An arginine projects from a helix near the end of the target, offering a binder both a positive charge and a long stem to rest against. It belongs to an SseB protein N-terminal domain-containing protein from Ponticaulis, at a site that also includes aromatic side chains and a pair of neighboring lysines.

The target sequence is: MEQLVSVFIPQNQLETDLQAAQADPENFGAFLKKFLLAEVYVPSVTDVEKDPESFRPVLYDKKGEPLMIVFTSKDRAKAVAHIGQFGMPLRVATLVKRMPPGTGLFVNPGESVSFNMSAEGLRRLGQGFY

The starting antibody Fv is: VH: EVQLEQSGAELMKPGASVKISCKATGYFFGEPEFEWIKQRPGHSLEWIGEIDAETGKIYYNEKVKGKVTFTADASSNTAYMQLSSLTSEDSAVYYCARWVFDNPYWGQGTTLTVSS VL: DIELTQSPATLSVTPGDSVSLSCRASQSVGIELHWYQQKSHESPRLLIKYASTLVSGIPSRFSGSGSGTDFTLSINSVETEDFGVYFCQQDKKYPSTFGGGTKLDIK

Predicted complex (target, then binder):
Amino acid sequence: MEQLVSVFIPQNQLETDLQAAQADPENFGAFLKKFLLAEVYVPSVTDVEKDPESFRPVLYDKKGEPLMIVFTSKDRAKAVAHIGQFGMPLRVATLVKRMPPGTGLFVNPGESVSFNMSAEGLRRLGQGFY
Amino acid sequence: EVQLEQSGAELMKPGASVKISCKATGYFFGEPEFEWIKQRPGHSLEWIGEIDAETGKIYYNEKVKGKVTFTADASSNTAYMQLSSLTSEDSAVYYCARWVFDNPYWGQGTTLTVSS
Amino acid sequence: DIELTQSPATLSVTPGDSVSLSCRASQSVGIELHWYQQKSHESPRLLIKYASTLVSGIPSRFSGSGSGTDFTLSINSVETEDFGVYFCQQDKKYPSTFGGGTKLDIK
């Protein structure tokens, strides 16, 4: 039996907005302004409840550039639970200010509704919308 | 509306050099790289490399090192690819492309014919 | 360099048939696999991004699946406008590479 379509089912407003923005690429810039103000779940290799200063994100390598993995809902982070079994919610604007230089972002790896952004693109996002 | 407009077709002799342009209009926020792709008649697409028009950072496919030179003019949002020491193997359609928020935009292509 | 192998090289079908096109990578590309359609004398047109995300404006009869090394583009009930060449592209590692293409011909 063939499966007709793999469907992303939004679980919150951020996911609804992202799905809608991907359907209309001319409005993706407007989405990014909303995204900057939104909260994402950020997996961590270390136990951030015991020591928040020890936060160590799960990274994805793309063309030699590290991308920090984040999710639009906690449940989706099961994709990396084997190496990032802890985590915390963070506002994207806070994340942009705290990220190491040269690190980009990968939102929802493994989902059909996903995107990534280079370190330079992410830096511009943080600077261009304040 | 993001659009990429390339310079017109070229008919060149072996040994010459040619410069192809790609002008981006309607662009706002996104990845700054211009990518270049070659397609010979009846063949697949071959990625040539990319240039970041804002920083000048370049990556060449090793297969074309020494054949191509990328430049860019950030003020006019235009990228250039120069091909040197032309041979018949350089006869192809050359595309430029950019990714704007996970969507690729392609130029219309520039046909280069190298004929003696 | 990551080699992408597409199969079959040519597929001859009648409108209304359903088809699957294969792209296999020589090493894992995660989900960094994109599918394009190219018609004669035209620029490539993106159909599917990140293995399975249907691009806005592309008919829903197109779908993509796979991750890592094995990827499939499916067309449910081929229409006459679908004939052309289909390419996969990986963009996970430099240099970006394309598959050799699958030509979809009318029978």

Numbering runs sequentially along each chain; binder residues are labeled VH or VL, and unlabeled ones are the target's. All structures and binding changes here come from computer prediction, with nothing measured at the bench.

The first mutant has asparagine in place of VL Asp91, which forms a salt bridge with Lys63. This is predicted to improve binding, and the mutant becomes the parent sequence, on which further mutations are made. The amide hydrogen-bonds to the same lysine, perhaps keeping a polar partnership at a lower cost in shedding water.

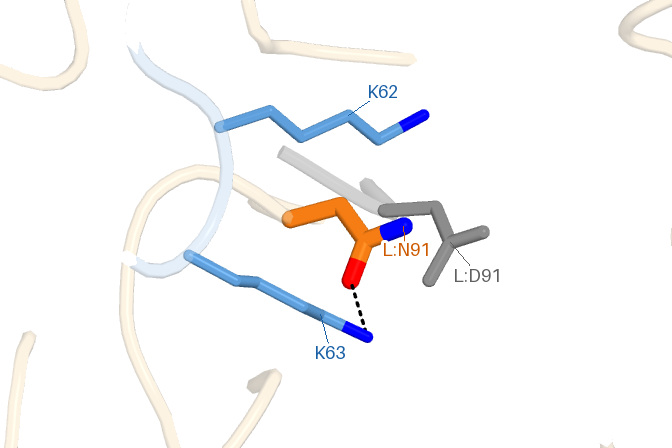
Asparagine (orange) in place of VL Asp91 (gray), with the target's Lys62 and Lys63 (blue). Only one of the repeated predictions is pictured each time, with dashes for its possible hydrogen bonds; only those that persist from model to model count as bonds in the text.

Next come lysine in place of VH Phe28, asparagine in place of VH Asp102 and isoleucine in place of VL Thr53. The phenylalanine has no stable partner, the aspartate meets Phe115 and hydrogen-bonds to Asn116, and the threonine touches Ser112. The combination is expected to help and is kept. The asparagine stays against Phe115 and bonds to the backbone of Asn116, the isoleucine still meets Ser112, and the lysine remains unengaged. An amide can donate hydrogen bonds as well as accept them, which may suit this strand, though the credit cannot be divided.

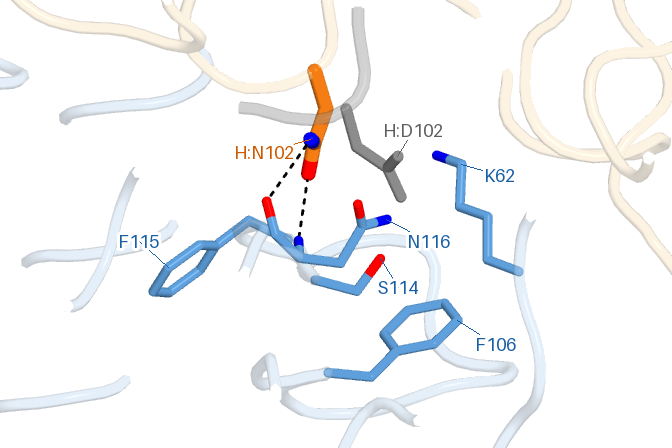
Asparagine in place of VH Asp102, near Ser114, Phe115 and Asn116.

VH Phe101 nestles among Leu18, Ala21, Gln22, Phe28, Phe31 and Phe115. Tyrosine takes its place, alongside leucine in place of VL Ser56, which grazes Gln22 and Ala23, and arginine in place of VL Lys92, which bonds to the backbones of Asp61 and Lys63. This mutant comes out behind in the prediction. The leucine and arginine add packing, but the tyrosine rests only on Phe28 and Leu32. Its hydroxyl may fit poorly in the largely nonpolar pocket.

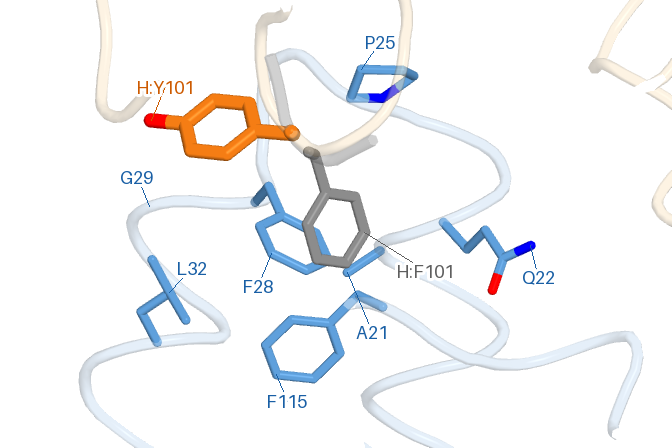
Tyrosine in place of VH Phe101, with Phe28, Leu32 and Phe115.

Another mutant puts tryptophan in place of VH Phe29, which leans on the target's Phe28, and tyrosine in place of VH Asn102, the partner of Phe115 and Asn116. The pair is predicted to impair binding severely. No reliable docked arrangement emerges, so crowding by the larger rings is only a guess.

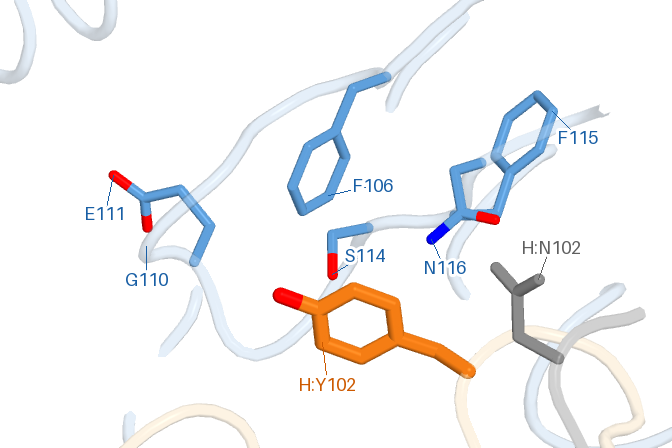
Tyrosine in place of VH Asn102, with Phe106, Phe115 and Asn116.

Valine in place of VH Gly30, whose backbone bonds to Arg124, is paired with leucine in place of VL Lys92, the partner of the Asp61 and Lys63 backbones. The mutant comes out ahead in the prediction and becomes the parent sequence. Valine keeps the Arg124 bond and adds Leu32, Met117 and Gly121, while leucine gives up Asp61, keeps Lys63 and lies against Tyr60 and Lys62. Either may contribute by covering nonpolar surface.

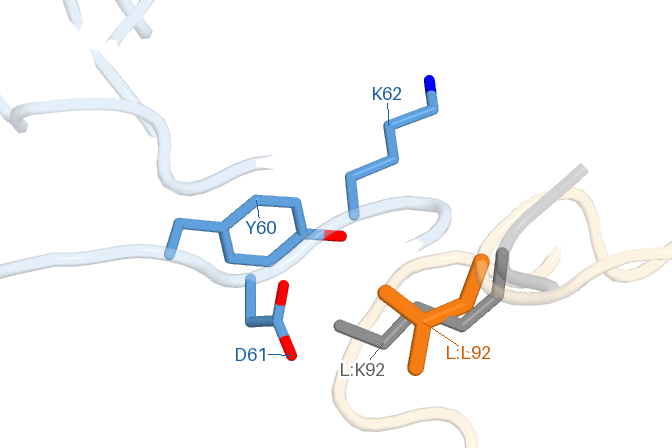
Leucine in place of VL Lys92, beside Tyr60, Asp61 and Lys62.

Tyrosine in place of VH Asn102, which now bonds to Ser114 as well as Asn116, returns with serine in place of VL Tyr94, which rests on Lys63. These mutations are expected to hurt badly. The complex is too uncertain for contacts to be read, but the tyrosine substitution shared with the earlier setback is a natural suspect.

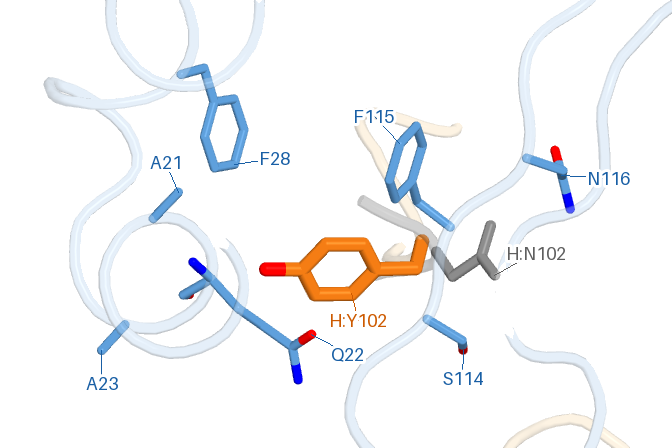
Tyrosine in place of VH Asn102, with Phe28, Ser114, Phe115 and Asn116.

The next mutant has tyrosine in place of VH Pro32, which touches Arg124; methionine in place of framework VL Lys49, which skims Gln22 and Ser112; and proline in place of VL Ser52, which has no lasting contact. Predicted binding is essentially unchanged, so the parent sequence stays. Tyrosine still meets Arg124, methionine settles on Ser112 and proline stays free. Elsewhere, VH Glu54 gains a salt bridge to Arg124 but approaches the like-charged Glu120, so gains and losses may cancel.

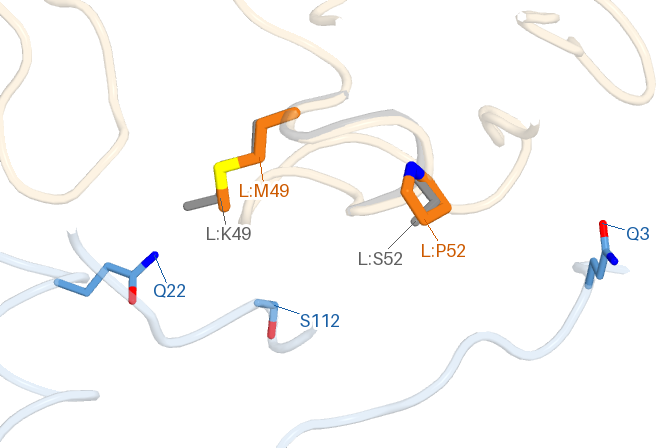
Methionine in place of VL Lys49 and proline in place of VL Ser52, with Gln3, Gln22 and Ser112.

Lysine in place of VH Asn102, at the Ser114 to Asn116 stretch, comes with glutamine in place of VL Tyr94, the ring against Lys63. The prediction puts this mutant far behind, without a trustworthy placement on the target. The same two positions have been changed together before, so either original side chain, or both, could be important.

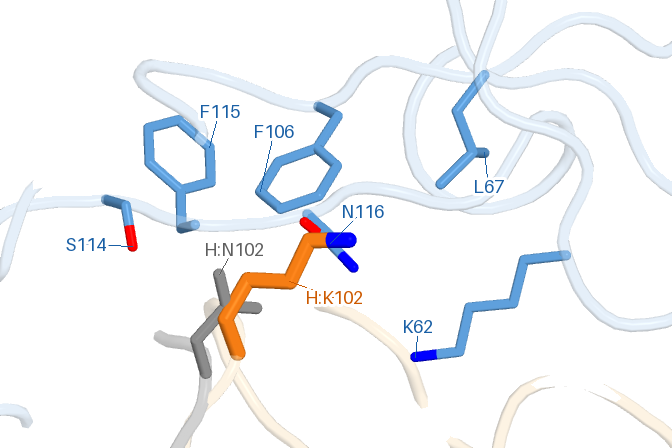
Lysine in place of VH Asn102, overlaid on the parent's pose near Ser114, Phe115 and Asn116.

Two aromatic residues change next, with glycine in place of VH Phe29, which touches the target's Phe28, and leucine in place of VH Phe101, in the pocket by Phe28 and Phe115. Together they are predicted to improve binding, and both carry forward. Glycine makes no stable contact. Leucine lies against Gln22, Pro25, Phe28 and Phe115, and its backbone bonds to Gln22. Smaller side chains may let the loops settle better, even though VH Glu31 loses contacts with Met117 and Ser118.

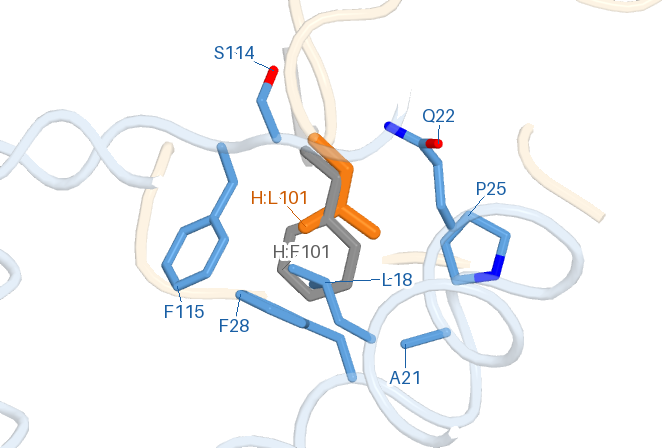
Leucine in place of VH Phe101, among Gln22, Pro25, Phe28 and Phe115.

Isoleucine in place of VH Val100, which touches Pro25, joins isoleucine in place of the unengaged VL Gly30 and phenylalanine in place of VL Ile31, which touches Tyr60. The prediction comes out about level, and none is kept. Both new VL side chains meet Tyr60, and the ring also reaches Phe106 and Pro109, while the hold on Pro25 loosens. Extra packing need not bring a net gain.

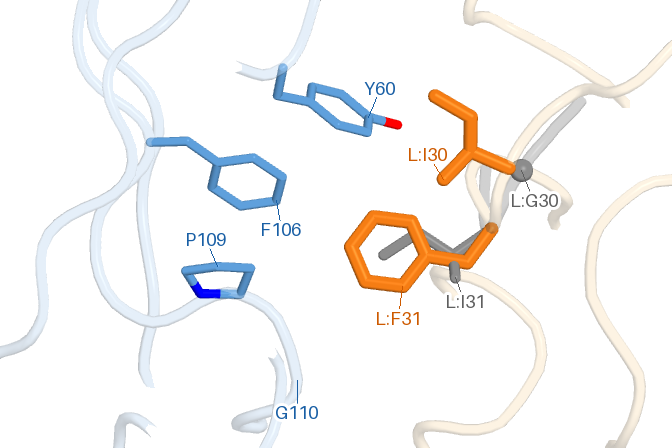
Phenylalanine in place of VL Ile31 and isoleucine in place of VL Gly30, with Tyr60, Phe106 and Pro109.

A further mutant carries tyrosine in place of VH Gly26, which brushes Pro25 and Glu26; valine in place of VL Ile53, which spans Gly110, Glu111 and Ser112; and lysine in place of VL Tyr94, beside Lys63. It is expected to hurt binding greatly. The new tyrosine only grazes Glu26, valine retains just Ser112, and the third VH loop loses its packing on Pro25. The new lysine still touches Lys63, so neighboring positive charges may compound the lost packing.

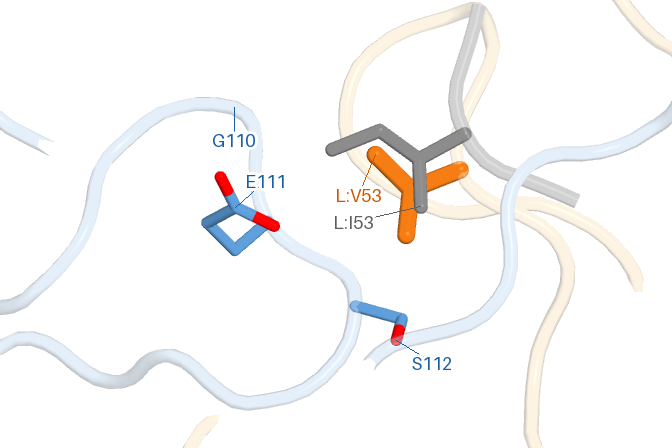
Valine in place of VL Ile53, beside Gly110, Glu111 and Ser112.

Valine in place of VL Ile53, on that same target loop, is also tried with isoleucine in place of VH Asn103, which skims Gln22, and alanine in place of VH Pro104, which has no regular partner. This set is predicted to impair binding. The new isoleucine meets Gln22 and alanine stays free, but valine misses Gly110 and VH Asn102 loses its Ser114 bond. The shorter VL side chain or a loosened VH loop could be responsible.

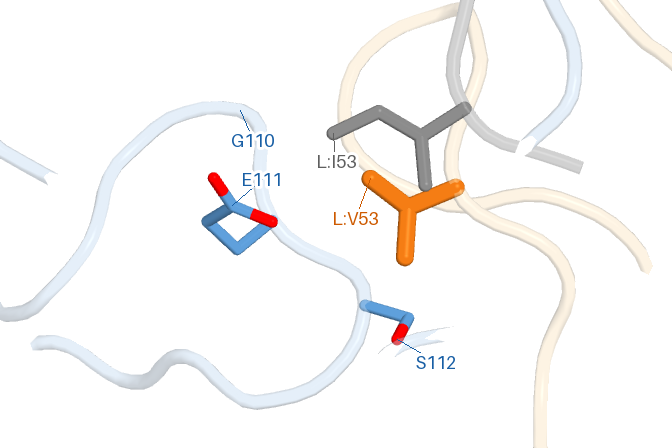
Valine in place of VL Ile53, with the target loop from Gly110 to Ser112.

Tyrosine in place of VH Asp52, which makes no consistent contact, accompanies aspartate in place of VL Glu32, which bonds to Tyr60 and forms a salt bridge with Lys62. The pair is expected to help and enters the parent sequence. Aspartate preserves both polar links with a shorter reach, and the tyrosine finds no partner. Elsewhere, VH Tyr27 gains Glu26 and Tyr130. The local contacts do not explain the gain, which may be indirect.

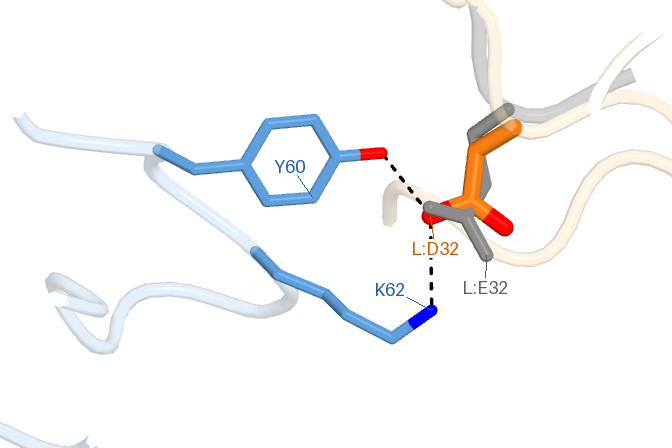
Aspartate in place of VL Glu32, with Tyr60 and Lys62.

Leucine goes in place of VH Asn102, which bonds to Ser114 and Asn116, and tryptophan in place of VL Leu92, which lies on Tyr60 and Lys62. The mutant falls far behind in the prediction. Leucine still touches Ser114 and Phe115, but the hydrogen bonds vanish, and neighboring VH Leu101 loses Phe115 and its Gln22 bond. Tryptophan trades Lys62 for Asp61. Since leucine is close to asparagine in size, polarity probably matters here, although the tryptophan may share the blame.

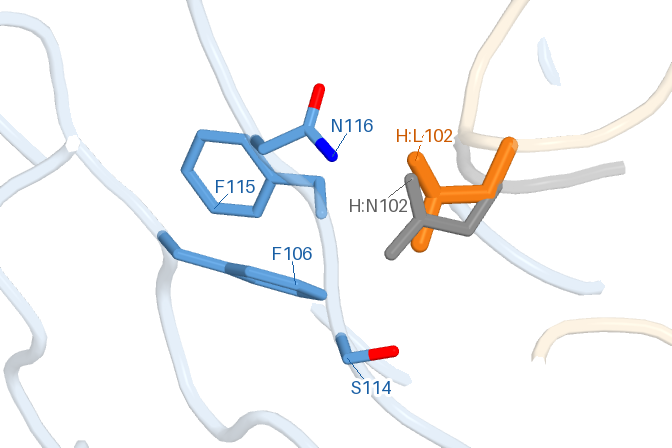
Leucine in place of VH Asn102, near Phe106, Ser114, Phe115 and Asn116.

Leucine is then put in place of both VH Gly29, which grazes Tyr130, and VH Glu54, which forms a salt bridge with Arg124. The change is expected to hurt. The leucines only brush Phe28 and Arg124, respectively, and VH Tyr27 loses Glu26 and Tyr130. The missing charge pair is a plausible cause, as is added bulk in the first VH loop.

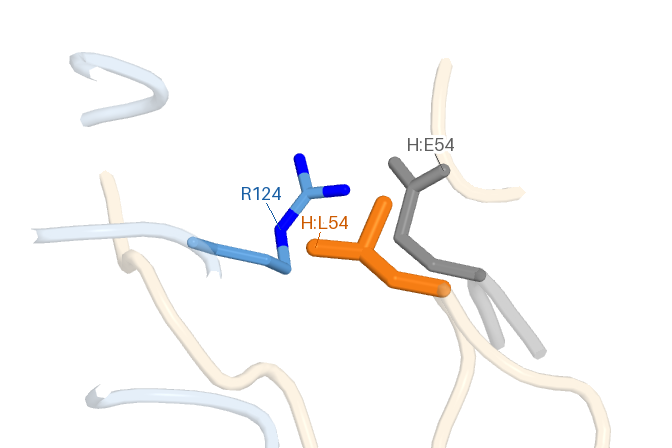
Leucine in place of VH Glu54, with Arg124.

Histidine in place of VL Tyr50, which rests on Phe106 and bonds to Asn116, is combined with arginine in place of VL Asn91, which bonds to Lys62 and Lys63. These mutations are predicted to impair binding. Histidine keeps Phe106 but loses Asn116, while arginine brings a positive charge close to both lysines. Repulsion and the lost hydrogen bonds may both contribute.

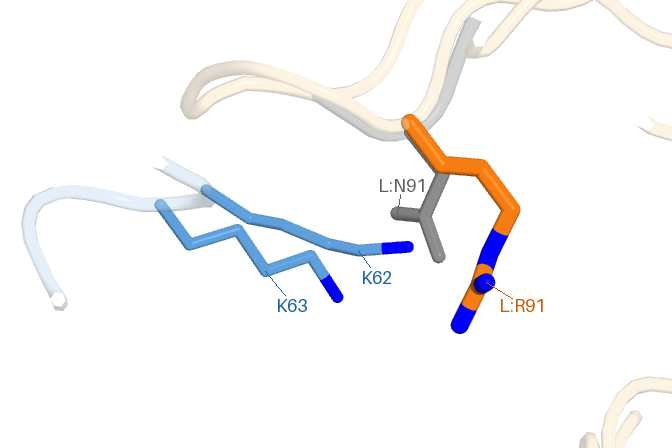
Arginine in place of VL Asn91, beside Lys62 and Lys63.

The best design overall is the parent sequence that gained VH Tyr52 and VL Asp32. It also carries VH Lys28, VH Gly29, VH Val30, VH Leu101, VH Asn102, VL Ile53, VL Asn91 and VL Leu92. It comes out far ahead of the start in the prediction, with a confidently modelled interface.

Its sequence is: VH: EVQLEQSGAELMKPGASVKISCKATGYKGVEPEFEWIKQRPGHSLEWIGEIYAETGKIYYNEKVKGKVTFTADASSNTAYMQLSSLTSEDSAVYYCARWVLNNPYWGQGTTLTVSS VL: DIELTQSPATLSVTPGDSVSLSCRASQSVGIDLHWYQQKSHESPRLLIKYASILVSGIPSRFSGSGSGTDFTLSINSVETEDFGVYFCQQNLKYPSTFGGGTKLDIK

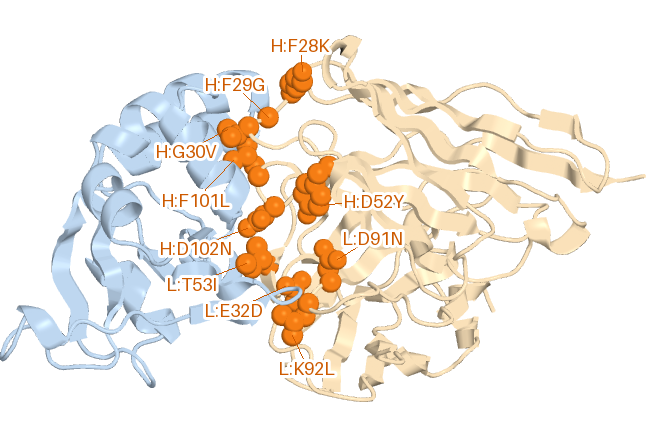
The whole final complex, with the target pale blue, the binder pale orange and side chains that differ from the start as orange spheres.

At the center of this site, the predictions favor a small polar amide at VH 102, bonding to Ser114 and Asn116, beside a nonpolar residue such as leucine at VH 101, against Phe28 and Phe115. Around Tyr60, Lys62 and Lys63, they favor an acid at VL 32, asparagine at VL 91, leucine at VL 92 and tyrosine at VL 94. Near Arg124 they favor valine at VH 30 and glutamate at VH 54, with glycine at VH 29. Isoleucine at VL 53 covers Gly110 to Ser112, and tyrosine at VL 50 links Phe106 and Asn116.

Only asparagine at VL 91 is tested alone, so the other preferences are inferred from combinations. With that caution, the predictions argue against aromatic, positive or purely nonpolar replacements at VH 102, tyrosine at VH 101, a shorter side chain at VL 53, and positive charge facing the target's lysine pair.